# Replacements in an antibody Fv against a *Sulfolobus acidocaldarius* plasmid protein

The target is a conserved conjugative plasmid protein from *Sulfolobus acidocaldarius*.

Target sequence: MELSEVEQRILKALLKKDKMTARELVDASHSSTSVLNPSLEHLIKLGLVNEEREHSFPRRRFVILTESGKEVAQLLVEIERIVEMKKASKSLSSS

Starting heavy (HC) and light (LC) chains, each numbered sequentially: VH: QVQLQESGPELVKPGASVKISCKASGYTLTSDKFSWVKQSNGKSLEWIGIIYPRLGLANYNQKFKGKATLTVDQASSTAYMQLNSLTSEDSAVYYCVRWNILRGGSSYWGQGTTLTVSS VL: DIVLTQSPSSIYASLGERVTLTCKASQDIEIFLNWFQQKPGKSPKTLIYRNDDLQDGVPSRFSGGGSGQDYSLTISSLEFEDIGIYYCLQNYSPNETFGGGTRLEIK

Predicted structure:
């Protein structure tokens, strides 16, 4: 089963900001609560993210990357870099 | 343990070409990318370019396009950089750098190759 | 090209002091910033990758941090072996660039 675009955006957002609430992730992933919740469940089941709760009031829940999640997120960044290199090369060629 | 071994020092005449090698041991090239760095006068570092060995995809600093060519021989686990039309301004220490794609940026440096271009 | 400006150009500090080096990027580089140490007569060595990830074998007194355009390397307690030049590198762009370096010396 593939990672969805929303799931990929979640992983990359968490690589750039250490931890985020579900509300923050809705914004960062350009999605909705109805899409985000199943996406987080899937990422947790895959072992790519975990949830943590604050120790002090209001004891909010945060989503964090696992070590495997960091590796996957970094591979996604590398794919983008490769694609960008290919686009730049093709653009110079055609101009 | 991964080690990078660069080829030895080079003394060459202006106008010649040189090919510097960087042999990786203890792993396959297919899981890494390699970059090359020039250090002039023991000071400034300049990024020359990077190569993805399995893809054969290279990208260069504009300053080094036409000057440097990056290649890989996968059978020998060796990365190469060729420098053409050498001038005294090419005299420097050249480093190869192995980047671990799976680890997201951990990297290891070769020992450096000193290039001297003199008349 | 993304310009990295390292400051100060030189630091003179006493053993045991906390030392902070800065690297400022000409645009947001989204944590894709790396730190290297070059001891006299040696090749550079990776200290920190991806802003704050410590390379294996590097002492825990080294730490990285920052975001956006502003990044720093901190040595919590300076040791004699820390003498050298420190460089930052961005690999956010496919065209990577180095900072000019910061020389660290013991008083």
């Amino acid at each position: 089963m593939e990672l969805s675009e929303v799931e990929q955006r979640i992983l990359k957002a968490l690589l750039k900001k250490d931890k985020m609430t579900a509300r923050e992730l809705v914004d960062a992933s350009h999605s909705s609560t109805s899409v985000l919740n199943p996406s987080l469940e899937h990422l947790i089941k895959l072992g790519l993210v975990n949830e943590e709760r604050e120790h002090s009031f209001p004891r909010r829940r945060f989503v964090i990357l696992t070590e495997s999640g960091k590796e996957v997120a970094q591979l996604l960044v590398e794919i983008e870099r490769i694609v960008e290199m290919k686009k730049a090369s093709k653009s110079l060629s055609s101009s | 343990q991964v080690q990078l071994q660069e080829s030895g020092p080079e003394l060459v005449k202006p106008g010649a070409s040189v090919k510097i090698s960087c042999k990786a041991s203890g792993y396959t090239l297919t899981s890494d990318k390699f970059s090359w760095v020039k250090q002039s006068n023991g000071k400034s570092l300049e990024w020359i370019g990077i190569i993805y060995p399995r893809l054969g995809l290279a990208n260069y600093n504009q300053k080094f396009k036409g000057k440097a060519t990056l290649t890989v021989d996968q059978a020998s686990s060796t990365a190469y950089m060729q420098l053409n039309s050498l001038t005294s301004e090419d005299s420097a220490v050249y480093y190869c750098v192995r980047w671990n794609i799976l680890r997201g940026g951990s990297s290891y440096w070769g020992q450096g190759t000193t290039l001297t271009v003199s008349s | 090209d993304i310009v990295l400006t390292q400051s100060p150009s030189s630091i003179y500090a006493s053993l045991g002091e906390r030392v902070t080096l800065t690297c400022k990027a000409s645009q947001d580089i989204e944590i894709f910033l790396n730190w290297f140490q070059q001891k006299p007569g040696k090749s550079p060595k990776t200290l920190i990758y991806r802003n704050d990830d410590l390379q294996d074998g590097v002492p825990s007194r080294f730490s990285g941090g920052g975001s956006g355009q502003d990044y720093s390397l901190t040595i919590s307690s300076l040791e004699f072996e820390d003498i050298g030049i420190y460089y930052c590198l961005q690999n956010y762009s496919p065209n990577e660039t180095f900072g000019g370096g910061t020389r660290l010396e013991i008083k």

All structures and outcomes here are computed predictions, and none comes from an assay.

## Trial 1: HC Leu57→Ile + LC Ile31→Leu

Against the starting design, our first incumbent, this variant loses on predicted affinity. In CDR-H2, HC Leu57 lies against target Met85 and Lys86, whereas isoleucine, which branches nearer the backbone, keeps only Lys86. LC position 31 still touches target Lys16, but LC Arg50 loses its hydrogen bond to target Gln74. Even isomers can fit differently.

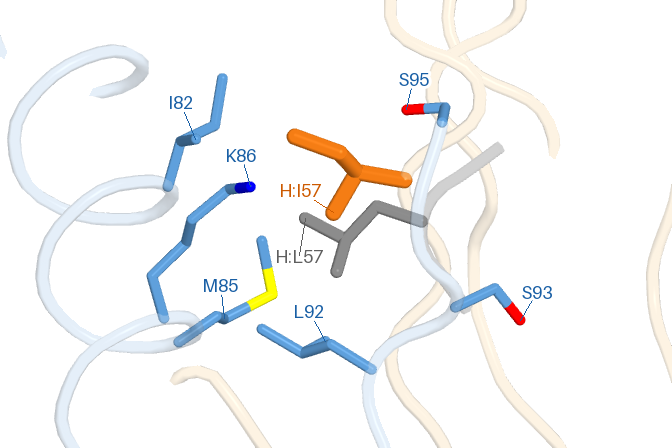
HC Leu57→Ile near target Ile82, Met85 and Lys86, with the old side chain gray, the new one orange and target residues blue. Here and below, any dashes link polar atoms that lie close in one sampled model; the description keeps to bonds found in a majority of the models.

## Trial 2: HC Tyr52→His + LC Phe32→Met

These replacements render the binder much less potent in the prediction, with no reliable pose. In the incumbent, HC Tyr52 hydrogen-bonds to target Glu78 and rests against Ile82 and Met85, while LC Phe32 covers target Val77. Smaller histidine and flexible methionine may be poor substitutes for those broad rings.

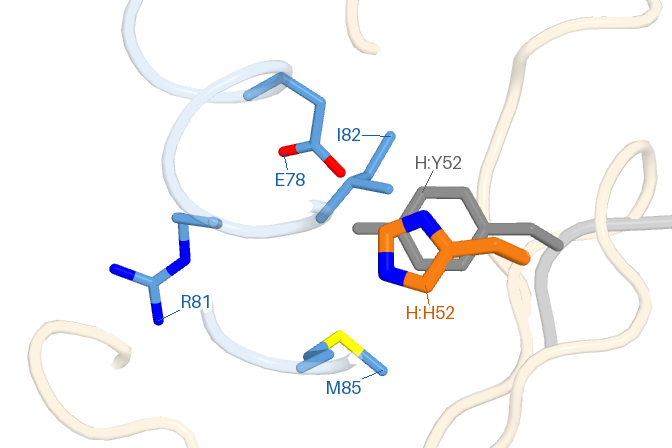
HC Tyr52→His near target Glu78, Ile82 and Met85.

## Trial 3: HC Gly104→Ala + LC Phe32→Leu

Consider this pair, which worsens predicted binding and leaves the pose uncertain. HC Gly104, in CDR-H3, only grazes target Gln74. A methyl group there could restrict the loop, or leucine could cover target Val77 less well than LC Phe32 does.

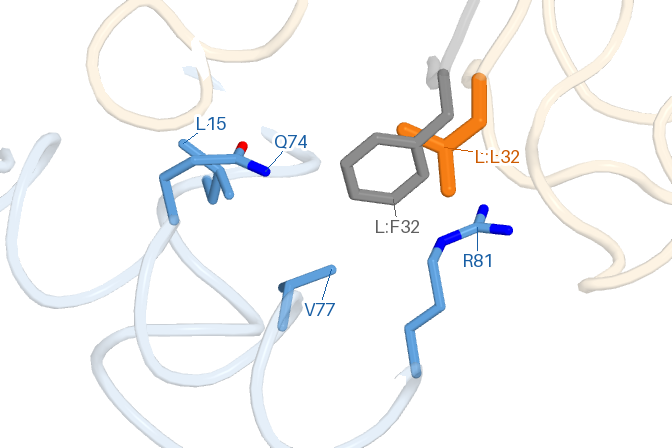
LC Phe32→Leu near target Leu15, Gln74, Val77 and Arg81.

## Trial 4: HC Tyr52→Arg + LC Asn91→Gln

Introducing these replacements lowers predicted affinity, and no dependable pose emerges. Arginine could in principle pair with target Glu78, but it gives up the ring that lies on Ile82 and Met85. Glutamine might also disturb the backbone hydrogen bond between LC Asn91 and target Arg81.

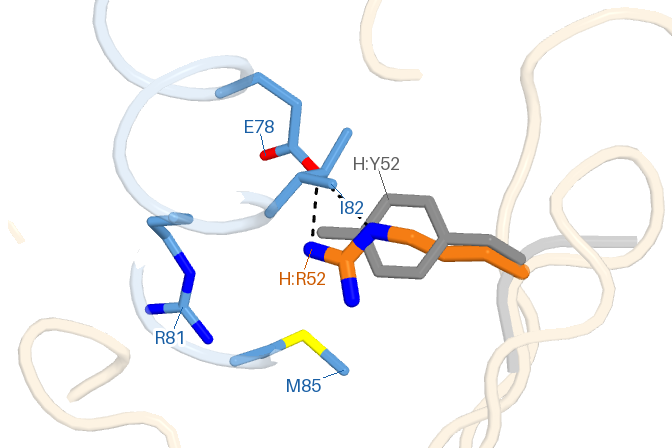
HC Tyr52→Arg near target Glu78, Arg81, Ile82 and Met85.

## Trial 5: HC Leu55→Ile + HC Gly104→Met

With these replacements, the binder's modelled affinity falls. HC position 55 keeps its contact with target Ile82. HC Met104 now presses against target Gln74, while the hydrogen bond from LC Arg50 to that residue disappears, so the added bulk may displace a more useful partner.

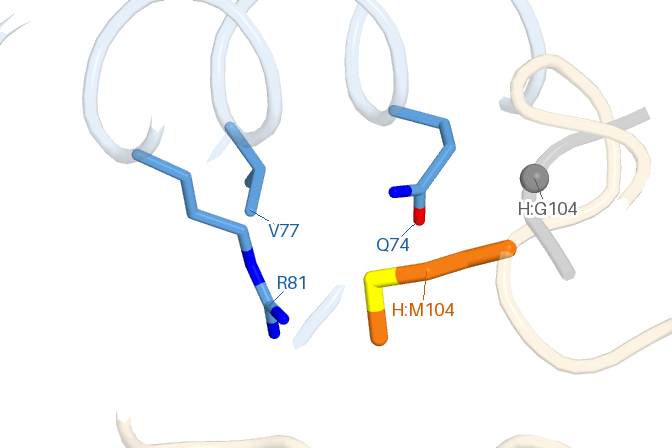
HC Gly104→Met near target Gln74, Val77 and Arg81.

## Trial 6: HC Trp99→Tyr + HC Leu102→Tyr

Against the incumbent, this CDR-H3 variant wins on predicted affinity, and both replacements carry forward. HC Leu102 touches target Leu75, but the longer tyrosine reaches Glu71 too, and neighbouring HC Ile101 gains contact with Leu75. HC Lys33 and Tyr52 stop packing against target Glu78, though their polar bonds to it remain.

Wider coverage of the helix plausibly explains the gain. HC position 99 has no persistent target contact before or after, but could contribute by shaping the loop.

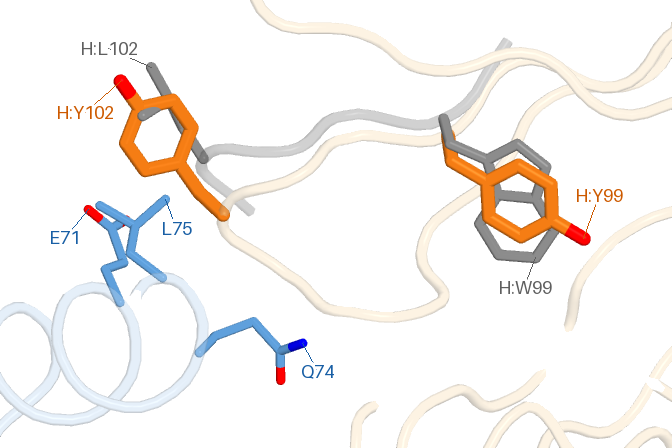
HC Leu102→Tyr and HC Trp99→Tyr with target Glu71, Gln74 and Leu75.

## Trial 7: HC Tyr102→Leu + LC Ile31→Gly

This pair renders the binder far less potent in the model, which cannot place it with confidence. It removes both the ring spanning target Glu71 and Leu75 and the CDR-L1 side chain lying against target Lys16. Glycine may also loosen that loop.

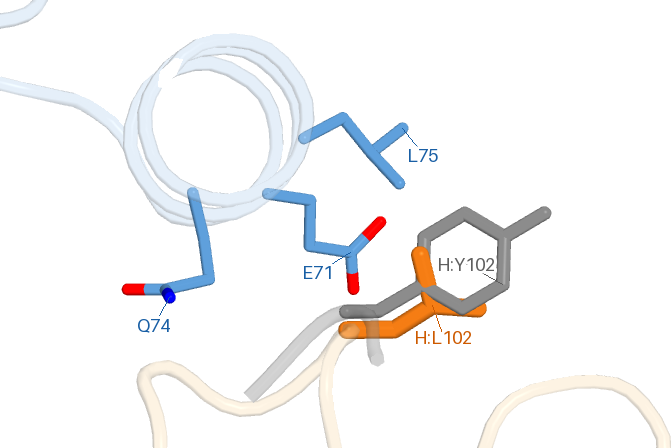
HC Tyr102→Leu near target Glu71, Gln74 and Leu75.

## Trial 8: HC Gly104→Thr + LC Glu30→Asp

Consider these replacements, which greatly worsen predicted binding. LC Asp30 preserves glutamate's packing and salt bridge with target Lys16. HC Thr104 finds no lasting contact, and HC Tyr102 loses target Glu71. A branched residue in place of glycine may distort CDR-H3, although the contacts hardly account for so large a drop.

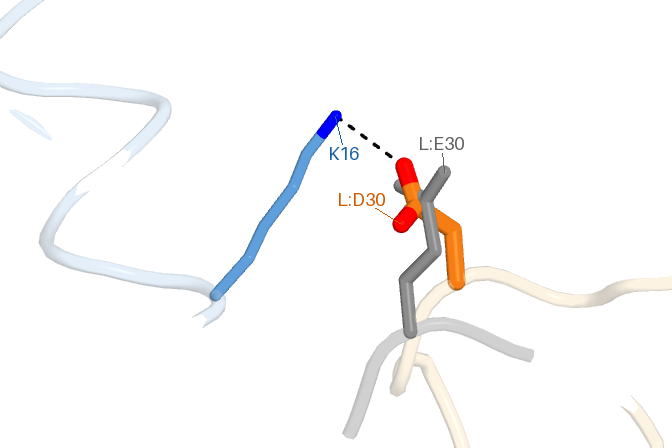
LC Glu30→Asp beside target Lys16.

## Trial 9: HC Asp32→Ser + HC Arg103→Lys + LC Asp53→Glu

Introducing this trio raises predicted affinity and gives a new incumbent. In CDR-L2, LC Asp53 scarcely reaches target Lys70, whereas glutamate, one methylene longer, forms a salt bridge with it. HC position 32 stays without a stable target contact, and HC Lys103 brushes target Glu71 and Gln74, where arginine brushed Gln74. The salt bridge is the most visible explanation, but its effect is not isolated.

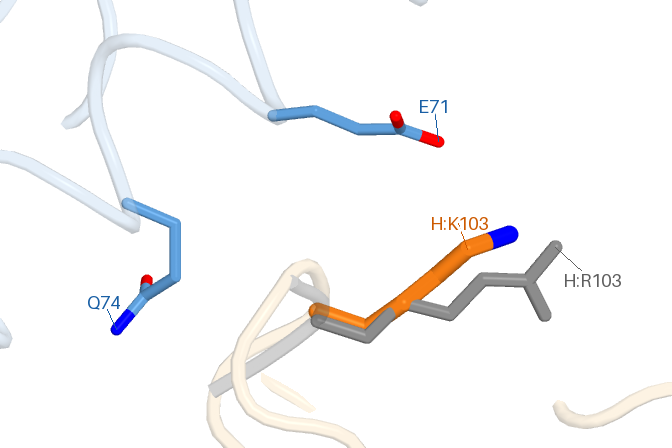
HC Arg103→Lys near target Glu71 and Gln74.

## Trial 10: HC Tyr102→Leu + LC Ile31→Gly

When this pair is applied to the new incumbent, predicted affinity falls sharply. This time there is a pose to inspect. HC Leu102 keeps target Leu75 but misses Glu71, and LC Gly31 lets go of target Lys16. HC Ile101 also loses target Leu75, and LC Arg50 its hydrogen bond to target Gln74, suggesting that trimming side chains can unsettle contacts elsewhere.

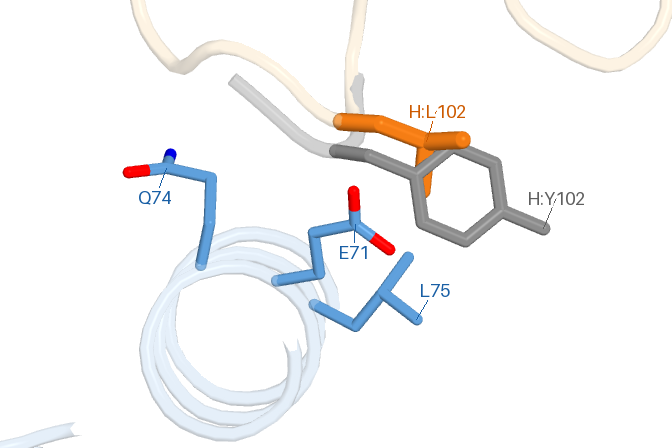
HC Tyr102→Leu with target Glu71, Gln74 and Leu75.

## Trial 11: HC Tyr102→Pro + HC Lys103→Arg

Against the incumbent, this variant loses on computed affinity. HC Arg103 forms a salt bridge with target Glu71, and HC Pro102 still touches that residue. However, both HC Pro102 and Ile101 are now off target Leu75. The new charge pair apparently cannot repay the lost hydrophobic packing or the constraint proline puts on the loop.

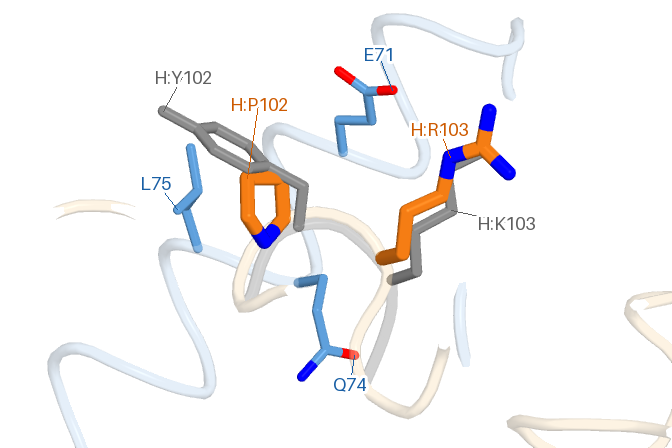
HC Tyr102→Pro and HC Lys103→Arg near target Glu71, Gln74 and Leu75.

## Trial 12: HC Tyr52→Thr + HC Lys103→Ile

These replacements render the binder far less potent by prediction, with no trustworthy pose. Threonine keeps a hydroxyl but is probably too short to span target Glu78, Ile82 and Met85 as tyrosine does. Isoleucine also removes a positive charge near target Glu71.

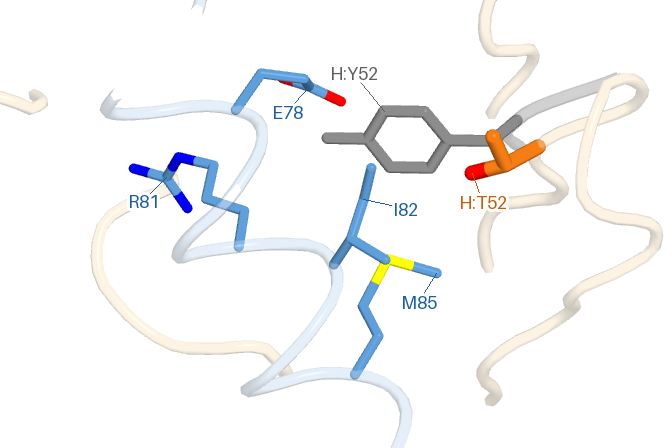
HC Tyr52→Thr near target Glu78, Ile82 and Met85.

## Trial 13: LC Pro94→Leu + LC Glu96→Phe

Consider this CDR-L3 pair, which improves predicted binding and joins the incumbent. LC Pro94, which touched target Glu84 in the starting design, has no steady contact by this stage. Leucine reaches target Arg81, Glu84 and Met85, plausibly because the carbon stems of charged residues also offer packing surface. LC position 96 stays without a firm target contact, though removing its charge could help indirectly.

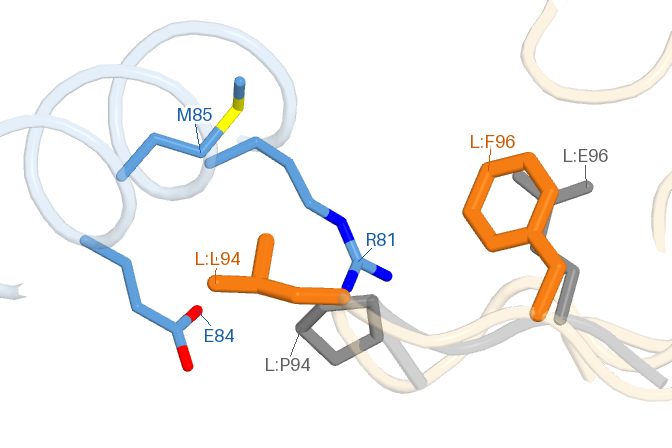
LC Pro94→Leu and LC Glu96→Phe with target Arg81, Glu84 and Met85.

## Trial 14: HC Lys33→Asp + HC Gly104→Tyr + LC Arg50→Asn

Introducing these replacements greatly lowers predicted affinity and leaves the pose unresolved. HC Lys33 forms a salt bridge with target Glu78, which aspartate would be expected to repel. Asparagine probably lacks the reach of LC Arg50 toward target Leu15 and Gln74, and tyrosine may crowd CDR-H3. Any of these could contribute.

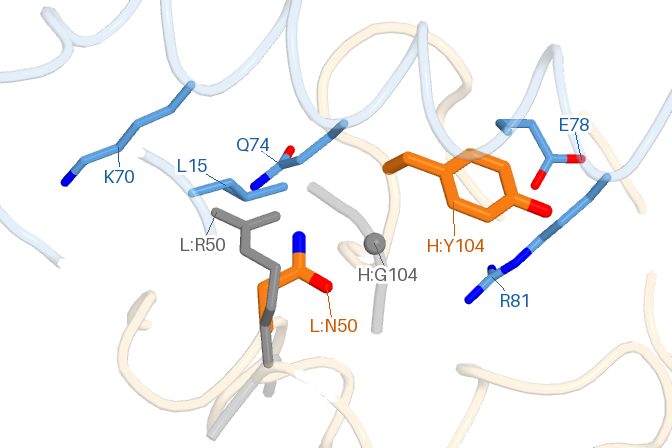
HC Gly104→Tyr and LC Arg50→Asn with target Leu15, Lys70, Gln74, Glu78 and Arg81.

## Trial 15: LC Glu30→Phe + LC Ser93→Val

With this pair, modelled affinity falls. LC Phe30 still lies against target Lys16 but cannot form a salt bridge, and LC Val93 lacks serine's faint contact with target Arg81. LC Arg50 shifts its hydrogen bond from target Gln74 to the Leu15 backbone, and LC Leu94 loses target Glu84. New packing, of LC Phe32 on target Leu15 and HC Lys33 on target Glu78, seems not to compensate.

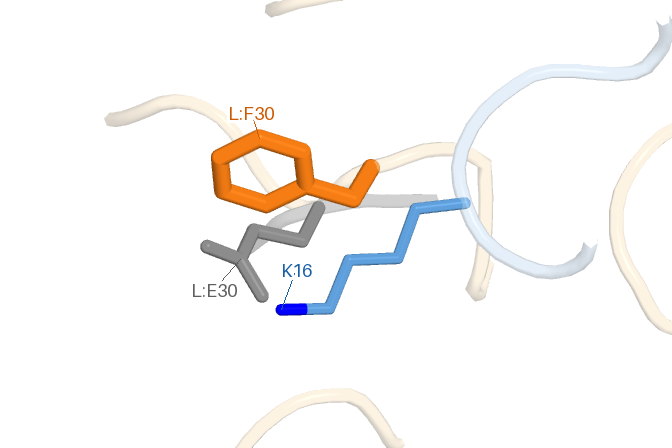
LC Glu30→Phe beside target Lys16.

## The final design

The best design is that of trial 13, which is predicted to bind far better than the start, with moderate confidence in its interface. It carries HC Asp32→Ser + Trp99→Tyr + Leu102→Tyr + Arg103→Lys and LC Asp53→Glu + Pro94→Leu + Glu96→Phe.

Final sequences: VH: QVQLQESGPELVKPGASVKISCKASGYTLTSSKFSWVKQSNGKSLEWIGIIYPRLGLANYNQKFKGKATLTVDQASSTAYMQLNSLTSEDSAVYYCVRYNIYKGGSSYWGQGTTLTVSS VL: DIVLTQSPSSIYASLGERVTLTCKASQDIEIFLNWFQQKPGKSPKTLIYRNDELQDGVPSRFSGGGSGQDYSLTISSLEFEDIGIYYCLQNYSLNFTFGGGTRLEIK

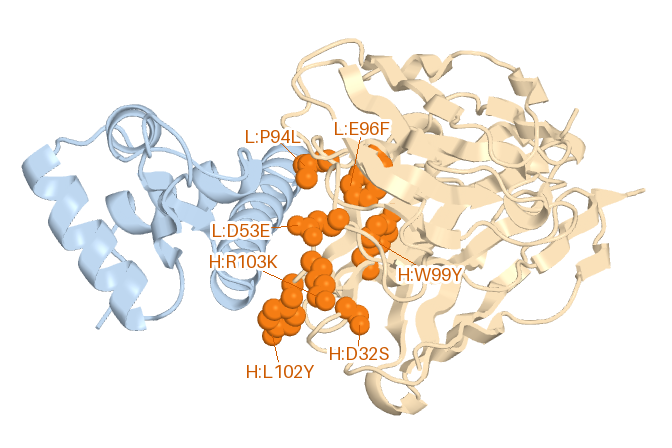
The final complex, with the target pale blue, the binder pale orange and side chains that differ from the start as orange spheres.

## What this target wants

The predictions favor broad packing along the target helix from Lys70 to Lys86. That means tyrosine at HC 102 and isoleucine at HC 101 over Leu75, phenylalanine at LC 32 over Val77, and leucines at HC 55, HC 57 and LC 94 around Ile82 and Met85. HC Tyr52 suits this mixed surface by pairing a ring with a hydrogen bond to target Glu78.

They also favor complementary polar partners: HC Lys33 for target Glu78, LC Glu53 for Lys70, LC Arg50 for Gln74, and LC Glu30 for Lys16, with LC Ile31 packing alongside. Backbone hydrogen bonds at LC Asn91 and Tyr92 hold target Arg81.

Every variant that replaces HC Tyr52, Tyr102 or Gly104, or LC Glu30, Ile31 or Phe32, is predicted to bind less well, although none of these replacements is tested alone. On that evidence, avoid giving up the rings, adding a side chain at HC 104, or breaking established charge pairs.